The starting design is an antibody Fv set against the strands and adjoining loops of MtrB, the transcription attenuation protein of Bacillus subtilis. Every structure and binding outcome here is a computer prediction, not a measurement.

Target sequence: MNQKHSSDFVVIKAVEDGVNVIGLTRGTDTKFHHSEKLDKGEVIIAQFTEHTSAIKVRGEALIQTAYGEMKSEKK

Starting design: VH: QVQLQQSGPRLVRPSQTLSLTCAISGDSITNEDVLWSWIRQSPSRGLEWLGRTRYIYGWGNEYAVSVKSRITVNPDTSRNQFTLQLNSVTPEDTALYYCARLGDTPEFDGFDYWGQGTLVTVSS VL: QSALTQPASVSGSPGQSITISCTGTSSEVGNLRLVTWYQQHPDKAPKVLLYYYSKRPSGVSSRFSGSKSGNTASLTISGLQAEDQADYHCSSYANSGTIVFGGGTKLTVL

Modelled complex:
Amino acid sequence: MNQKHSSDFVVIKAVEDGVNVIGLTRGTDTKFHHSEKLDKGEVIIAQFTEHTSAIKVRGEALIQTAYGEMKSEKK
Amino acid sequence: QVQLQQSGPRLVRPSQTLSLTCAISGDSITNEDVLWSWIRQSPSRGLEWLGRTRYIYGWGNEYAVSVKSRITVNPDTSRNQFTLQLNSVTPEDTALYYCARLGDTPEFDGFDYWGQGTLVTVSS
Amino acid sequence: QSALTQPASVSGSPGQSITISCTGTSSEVGNLRLVTWYQQHPDKAPKVLLYYYSKRPSGVSSRFSGSKSGNTASLTISGLQAEDQADYHCSSYANSGTIVFGGGTKLTVL
């Protein structure tokens, strides 16, 4: 049971319309999903919490992490 | 080809529970690219999104604020179908009810397949 | 009161162009997000015309086009035909991630 405090985050910028950012609860209970759909150029700060332990990104987006920048691809 | 087939009663008395079923063919209820939704339509309110269920690592539901205290949407993987339960109905819940599939990918977004519709009348 | 406002009705003659607006009227929908347009003929379920403001699914005529400026999205139908007589609905994602519909627009082809 590894849960992170709210100090961890990534920054996601949509490169195209309709990028999905899906917050997942992993660990003891995976009951609820929520998602954000982004317009092109929209930016979101996705914070890891006890309830959002993983983030799935679908579509082209630029992702800033503590380890550097990465880009997701069209599905 | 995807088809959504609705079933359930068309007359419900006030204070009872409205229950409808949507059977899916040509797609799986666990398809991660879509959400399975209920929408109703009435002359006074137009189209009204009620809620949805979705499978990704597990089931997740979301409901419209206006019905959140009374609604449940339940998936049934063994029958490849999902249900609507709306508790404590009043005549204001009289409407044409649709189930619908919401496509949810970067390449498409929209309710692309709809059930045939069920006109539900709530009256004494 | 819908969070998205559409004109109740519009009309046009065959061959003309018409435009139907969809305007966000609350903080819940803001400047509109990922607008989809639906066409609905009598006694039928709605059909997607445009998604992501202006993209057409396969099989939808190029006479249908869309745009967005600020908190208003527009559906334009060029070369109006009798079969275009229908109800038209817009939808947007709310800030909560839920979906809201406009009140609908009845198009009459004169």

Binder residues carry the prefix VH or VL and are numbered sequentially along each chain, not by an antibody scheme. Unprefixed residues belong to the target.

Target Lys37 sits between the antibody chains, forming salt bridges with VH Asp104 and VH Asp109 while VL Leu34, VL Tyr52 and VL Tyr93 surround it. The acidic CDR-H1 loop pairs with Lys56 and Arg58, and CDR-H2 covers the hydrophobic Ile22 and Leu24. VL Arg33 pairs with Glu36 and Glu42. Each new design is built from, and compared with, the best so far: the incumbent.

Design 1 combines VH p.Arg52Asn, VH p.Asp104Gln and VL p.Leu34Trp. VH Arg52 has no stable target partner, VH Asp104 engages Asn20 and Lys37, and VL Leu34 rests against Gly18 and Lys37 through Asp39. The ranking hardly moves, so the incumbent stays. The complex is too uncertain to show what the replacements do.

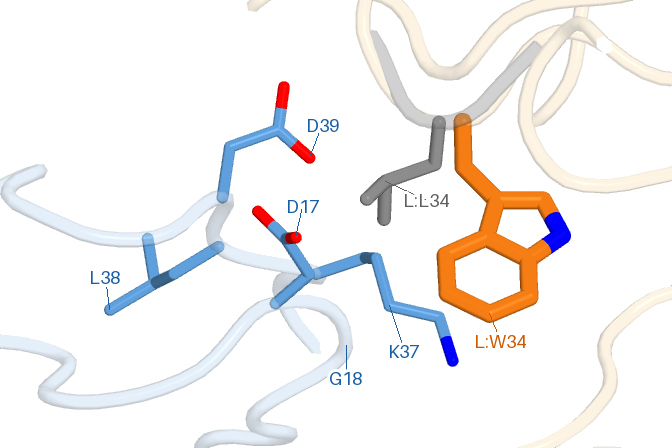
VL p.Leu34Trp, with the old side chain gray, the new one orange, and target residues including Lys37, Leu38 and Asp39 blue. In every panel, a dashed line is a polar contact in that particular model; only those that persist from model to model count as bonds in the text.

Design 2 makes VH p.Asp104Ser, VH p.Pro106His and VL p.Tyr52Thr. Besides the aspartate's bonds, this involves the proline's contact with Gly59 and the tyrosine's with Asp17, Gly18 and Lys37. It ranks lower. No reliable pose emerges, though losing both a charge and an aromatic ring beside Lys37 is a plausible cost.

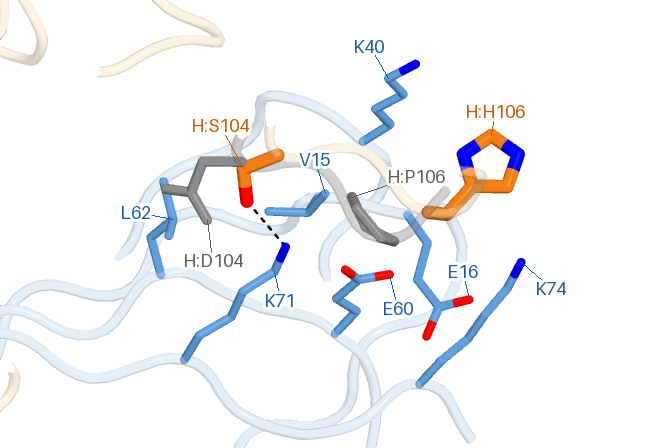
VH p.Pro106His and VH p.Asp104Ser, with the old binder overlaid on the new pose, near target Glu16, Glu60 and Leu62.

Design 3 carries VH p.Ile56Thr, VL p.Leu32Asn and VL p.Tyr53Arg. The isoleucine lies on Ile22, the leucine grazes Asp39, and the tyrosine hydrogen-bonds to Asp39. The set is predicted to impair binding. Reduced hydrophobic surface may matter, but the binder's placement is too doubtful to tell.

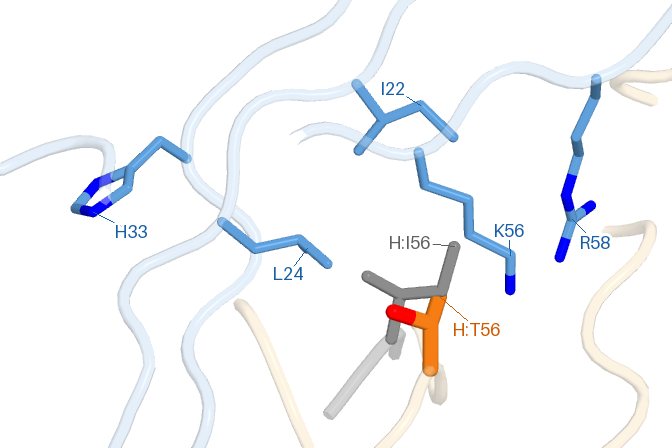
VH p.Ile56Thr beside target Ile22, Leu24 and Arg58.

Design 4 introduces VH p.Asp33Phe and VH p.Tyr57Glu, replacing a salt-bridge partner of Arg58 and a ring lying on Leu24. The modelled interface improves, and this becomes the incumbent. VH Phe33 leans on Arg58, which now pairs with VH Glu32. VH Glu57 forms salt bridges with Arg26 and Lys56 and touches Thr30. Aromatic rings suit arginine's flat charged group, and glutamate suits basic neighbours, so either mutation could be responsible.

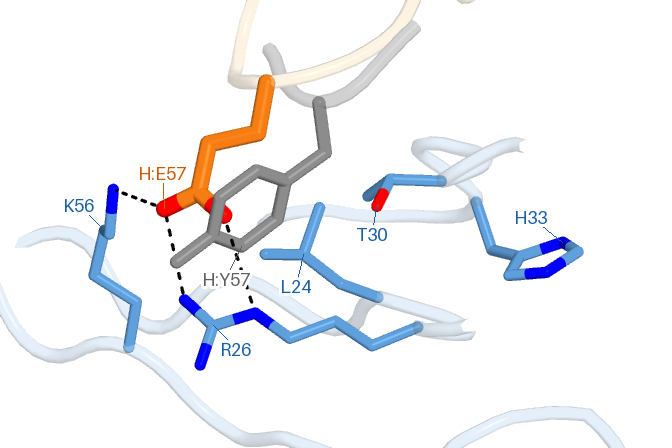
VH p.Tyr57Glu among target Leu24, Arg26, Thr30 and Lys56.

Design 5 applies the reversion VH p.Glu57Tyr with VL p.Tyr53His and VL p.Ser96Asn. The outgoing residues respectively supply those new salt bridges, a hydrogen bond to Asp39 and a faint contact with His34. It ranks higher and takes over. VH Tyr57 spreads across Leu24, Thr30 and Lys31, VL His53 keeps the Asp39 bond, and VL Asn96 has no firm partner. VL Tyr52 also gains a hydrogen bond to Lys37. Packing may compensate for the lost charge pairs, but no mutation is isolated.

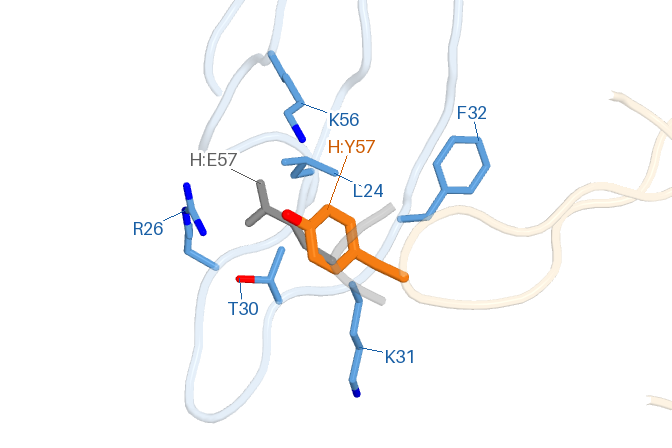
VH p.Glu57Tyr with target Leu24, Arg26, Thr30, Lys31 and Lys56.

Design 6 brings VH p.Val34Ala, VH p.Ile56Leu and VL p.Asn31Arg. Of the old residues, only the isoleucine consistently meets the target, at Ile22 and Phe32. The result is a predicted loss. Leucine keeps those contacts and VL Arg31 pairs with Asp39 and Glu42, but VH Asp104 loses its bond to Asn20 and VH Pro106 leaves Glu16. New salt bridges evidently do not guarantee a higher rank.

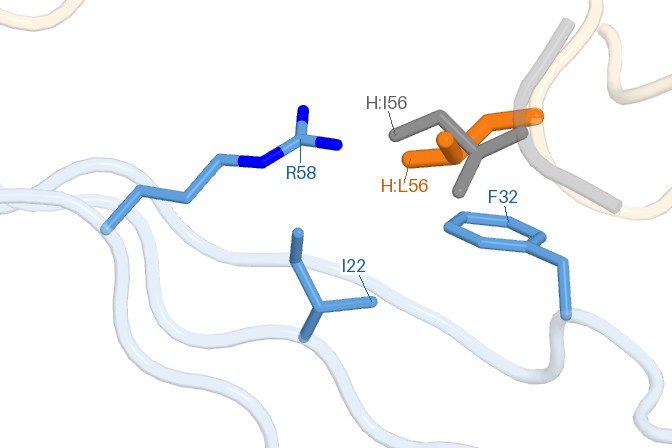
VH p.Ile56Leu in design 6, with target Ile22, Phe32 and Arg58.

Design 7 repeats VH p.Ile56Leu, at the Ile22 and Phe32 contact, and VL p.Asn31Arg, while keeping VH Val34. The pair is predicted to be harmless but is not adopted. Leucine packs as before, and the arginine finds no lasting partner. The Asn20 and Glu16 contacts vanish here too, so they cannot alone explain design 6. The comparison implicates VH p.Val34Ala, perhaps because valine supports the loop from within.

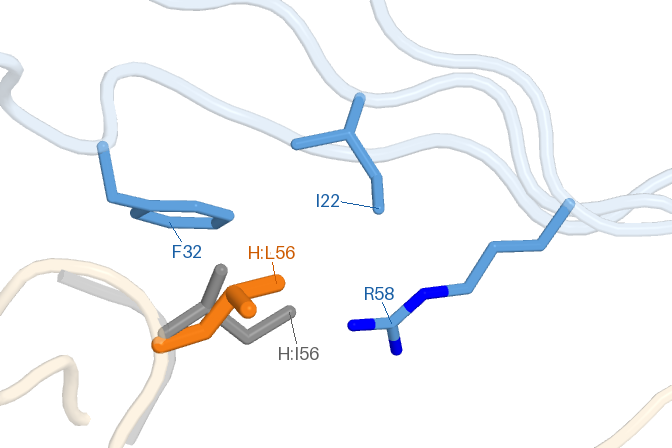
VH p.Ile56Leu in design 7, with target Ile22, Phe32 and Arg58.

Design 8 makes VH p.Thr105Asp, VH p.Pro106Lys and VL p.Arg33His. The threonine skims Gly18 and Lys37, the proline meets Glu16, and the arginine holds Glu42 and the Lys37 backbone. The modelled interface deteriorates sharply, leaving no trustworthy pose. A shorter, mostly neutral histidine probably cannot replace the arginine, although the CDR-H3 mutations may also contribute.

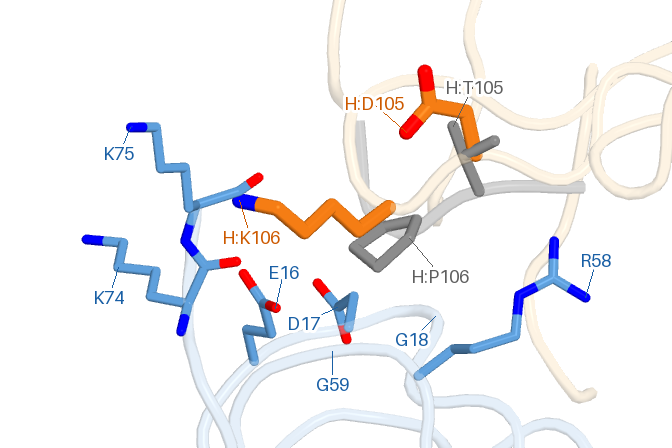
VH p.Pro106Lys and VH p.Thr105Asp near target Glu16, Asp17, Gly18 and Arg58.

Design 9 pairs VL p.Ala94Val with VL p.Thr98Ile, at CDR-L3 positions lacking steady target contact. It ranks level with the incumbent, which stays. Neither new side chain engages the target, and nearby contacts merely reshuffle.

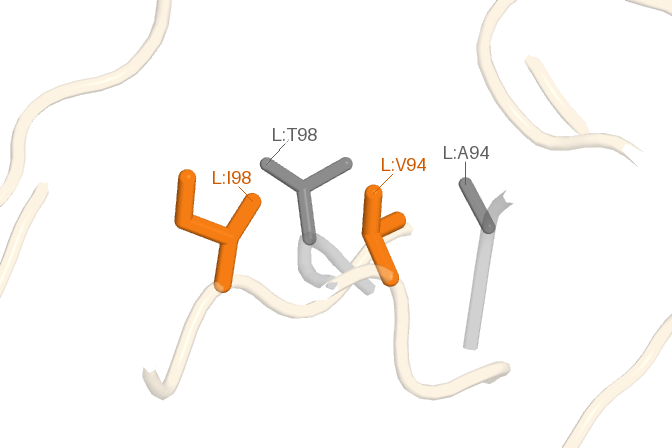
VL p.Ala94Val and VL p.Thr98Ile, with no target residue close enough to draw.

Design 10 carries VH p.Asp104His and VH p.Thr105Gln, replacing the partner of Asn20 and Lys37 and its lightly touching neighbour. A large predicted loss follows, and the new contacts cannot be assigned. Lost charge may not be the whole reason, since design 1 also removes this aspartate and holds its rank, albeit in another background. The histidine ring or the longer neighbour may fit poorly.

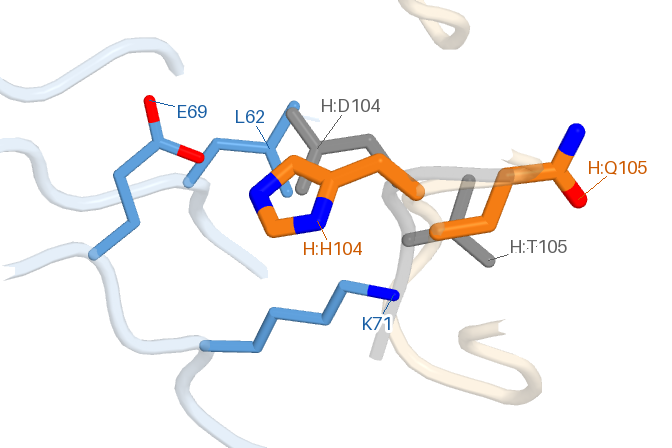
VH p.Asp104His and VH p.Thr105Gln, with the old binder overlaid on the new pose, near target Leu62, Glu69 and Lys71.

Design 11 combines VH p.Thr30Ser and VL p.Thr98Ile; neither threonine has a regular target partner. Predicted binding is essentially unchanged, and both mutations are left behind. The replacements also stay out of contact, which probably explains the tolerance.

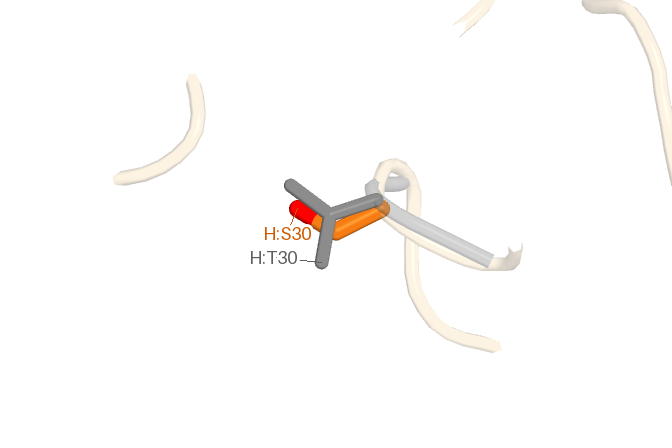
VH p.Thr30Ser, with no target residue close enough to draw.

Design 12 unites VH p.Ile56Leu, VL p.Asn31Arg and VL p.Ala94Val. Again, only the isoleucine starts in contact, on Ile22 and Phe32. A slight predicted gain makes this the incumbent. Leucine retains that packing, VL Val94 brushes Glu36, and VL Arg31 has no stable target partner. VH Tyr57 adds contact with Phe32 and a hydrogen bond to Lys56, as it also does in designs 6 and 7. Only the valine separates this from design 7, yet design 9 contains it without benefit, so the contacts leave this small margin unexplained.

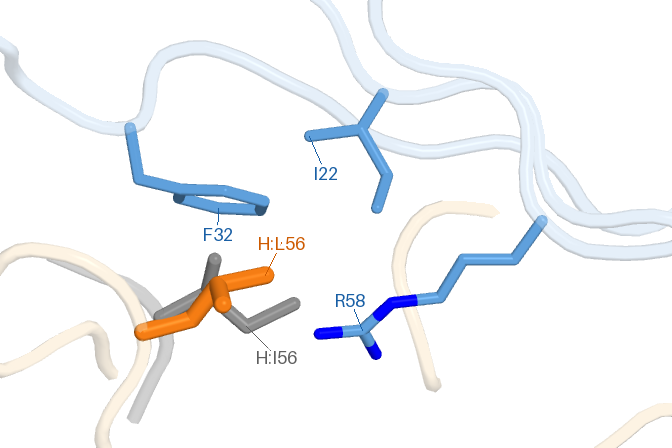
VH p.Ile56Leu in design 12, with target Ile22, Phe32 and Arg58.

Design 13 introduces VH p.Leu102Ala and VL p.Gly97Asp, where neither old residue holds the target. Together they are predicted to be helpful, and both are kept. VL Asp97 hydrogen-bonds to Ser35, VL Tyr93 reaches the Ser35 backbone, and VH Glu32 regains a backbone hydrogen bond to Arg58. Firmer attachment along the Ser35 strand is a likely reason, though VH Ala102, still out of contact, could act indirectly.

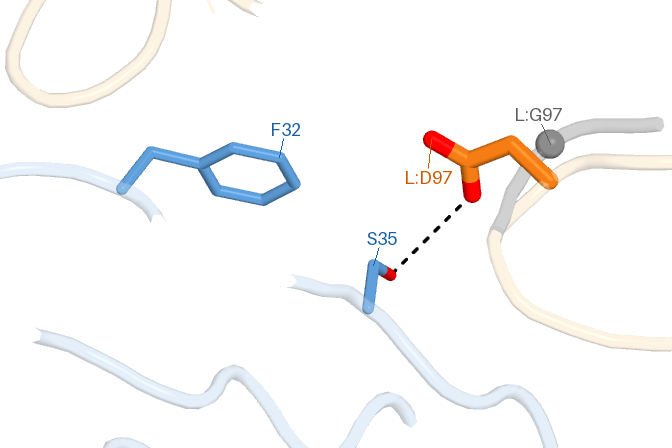
VL p.Gly97Asp beside target Phe32 and Ser35.

Design 14 makes VH p.Pro106Gln and VL p.Asn96Ser. The proline rests on Glu16 and Gly18, while the asparagine by now touches His34 and bonds to the Ser35 backbone. The ranking is about the same, and the incumbent stands. Glutamine hydrogen-bonds to the backbones of Gly18 and Arg58, and serine to Glu36. Lost bonds to Ser35 and the broken salt bridge between VL Arg33 and Glu36 may offset these additions.

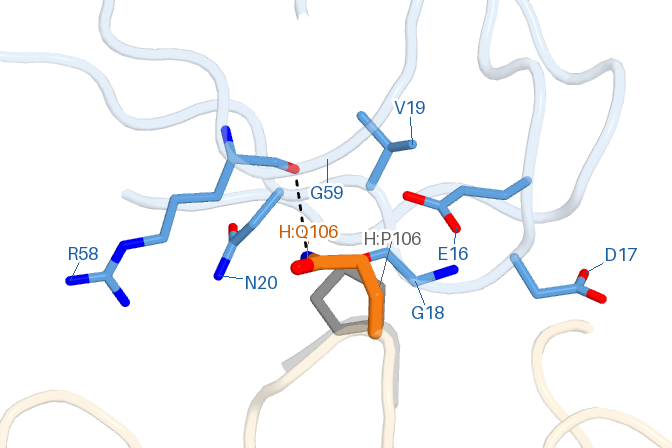
VH p.Pro106Gln among target Glu16, Gly18, Arg58 and Gly59.

Design 13 is the overall best, ranking far above the start, with a moderately confident predicted interface. It carries VH p.Asp33Phe, p.Ile56Leu and p.Leu102Ala, and VL p.Asn31Arg, p.Tyr53His, p.Ala94Val, p.Ser96Asn and p.Gly97Asp.

Final design: VH: QVQLQQSGPRLVRPSQTLSLTCAISGDSITNEFVLWSWIRQSPSRGLEWLGRTRYLYGWGNEYAVSVKSRITVNPDTSRNQFTLQLNSVTPEDTALYYCARAGDTPEFDGFDYWGQGTLVTVSS VL: QSALTQPASVSGSPGQSITISCTGTSSEVGRLRLVTWYQQHPDKAPKVLLYYHSKRPSGVSSRFSGSKSGNTASLTISGLQAEDQADYHCSSYVNNDTIVFGGGTKLTVL

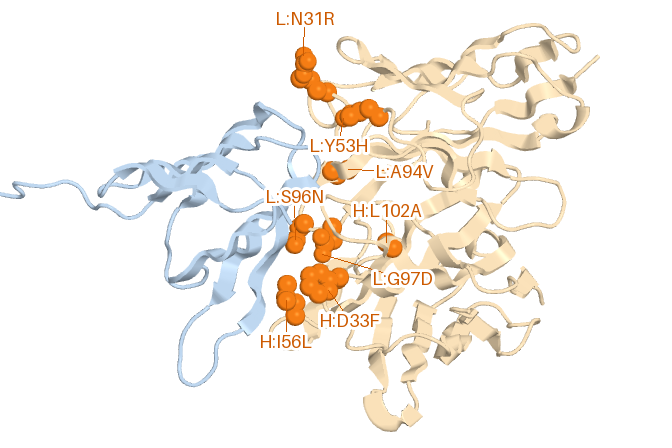
The whole final complex, with the target pale blue, the binder pale orange, and side chains that differ from the start as orange spheres.

The predictions favor a binder that encloses target Lys37 with acids at VH 104 and VH 109 and with nonpolar or aromatic side chains at VL 34 and VL 93. The neighbouring acidic patch suits arginine at VL 33, facing Glu36 and Glu42, and a hydrogen-bond donor at VL 53, facing Asp39. Over Ile22, Leu24 and Phe32, the best-ranked designs place an aliphatic residue at VH 56 and tyrosine at VH 57. They also set an aromatic ring at VH 33 against Arg58, and polar residues at VL 96 and VL 97 along Ser35.

The predictions disfavor shrinking VH Val34. They also go against combinations that replace VH Asp104 along with a nearby CDR-H3 residue, remove VL Arg33 or make VH 56 polar, although these grouped mutations leave individual blame uncertain.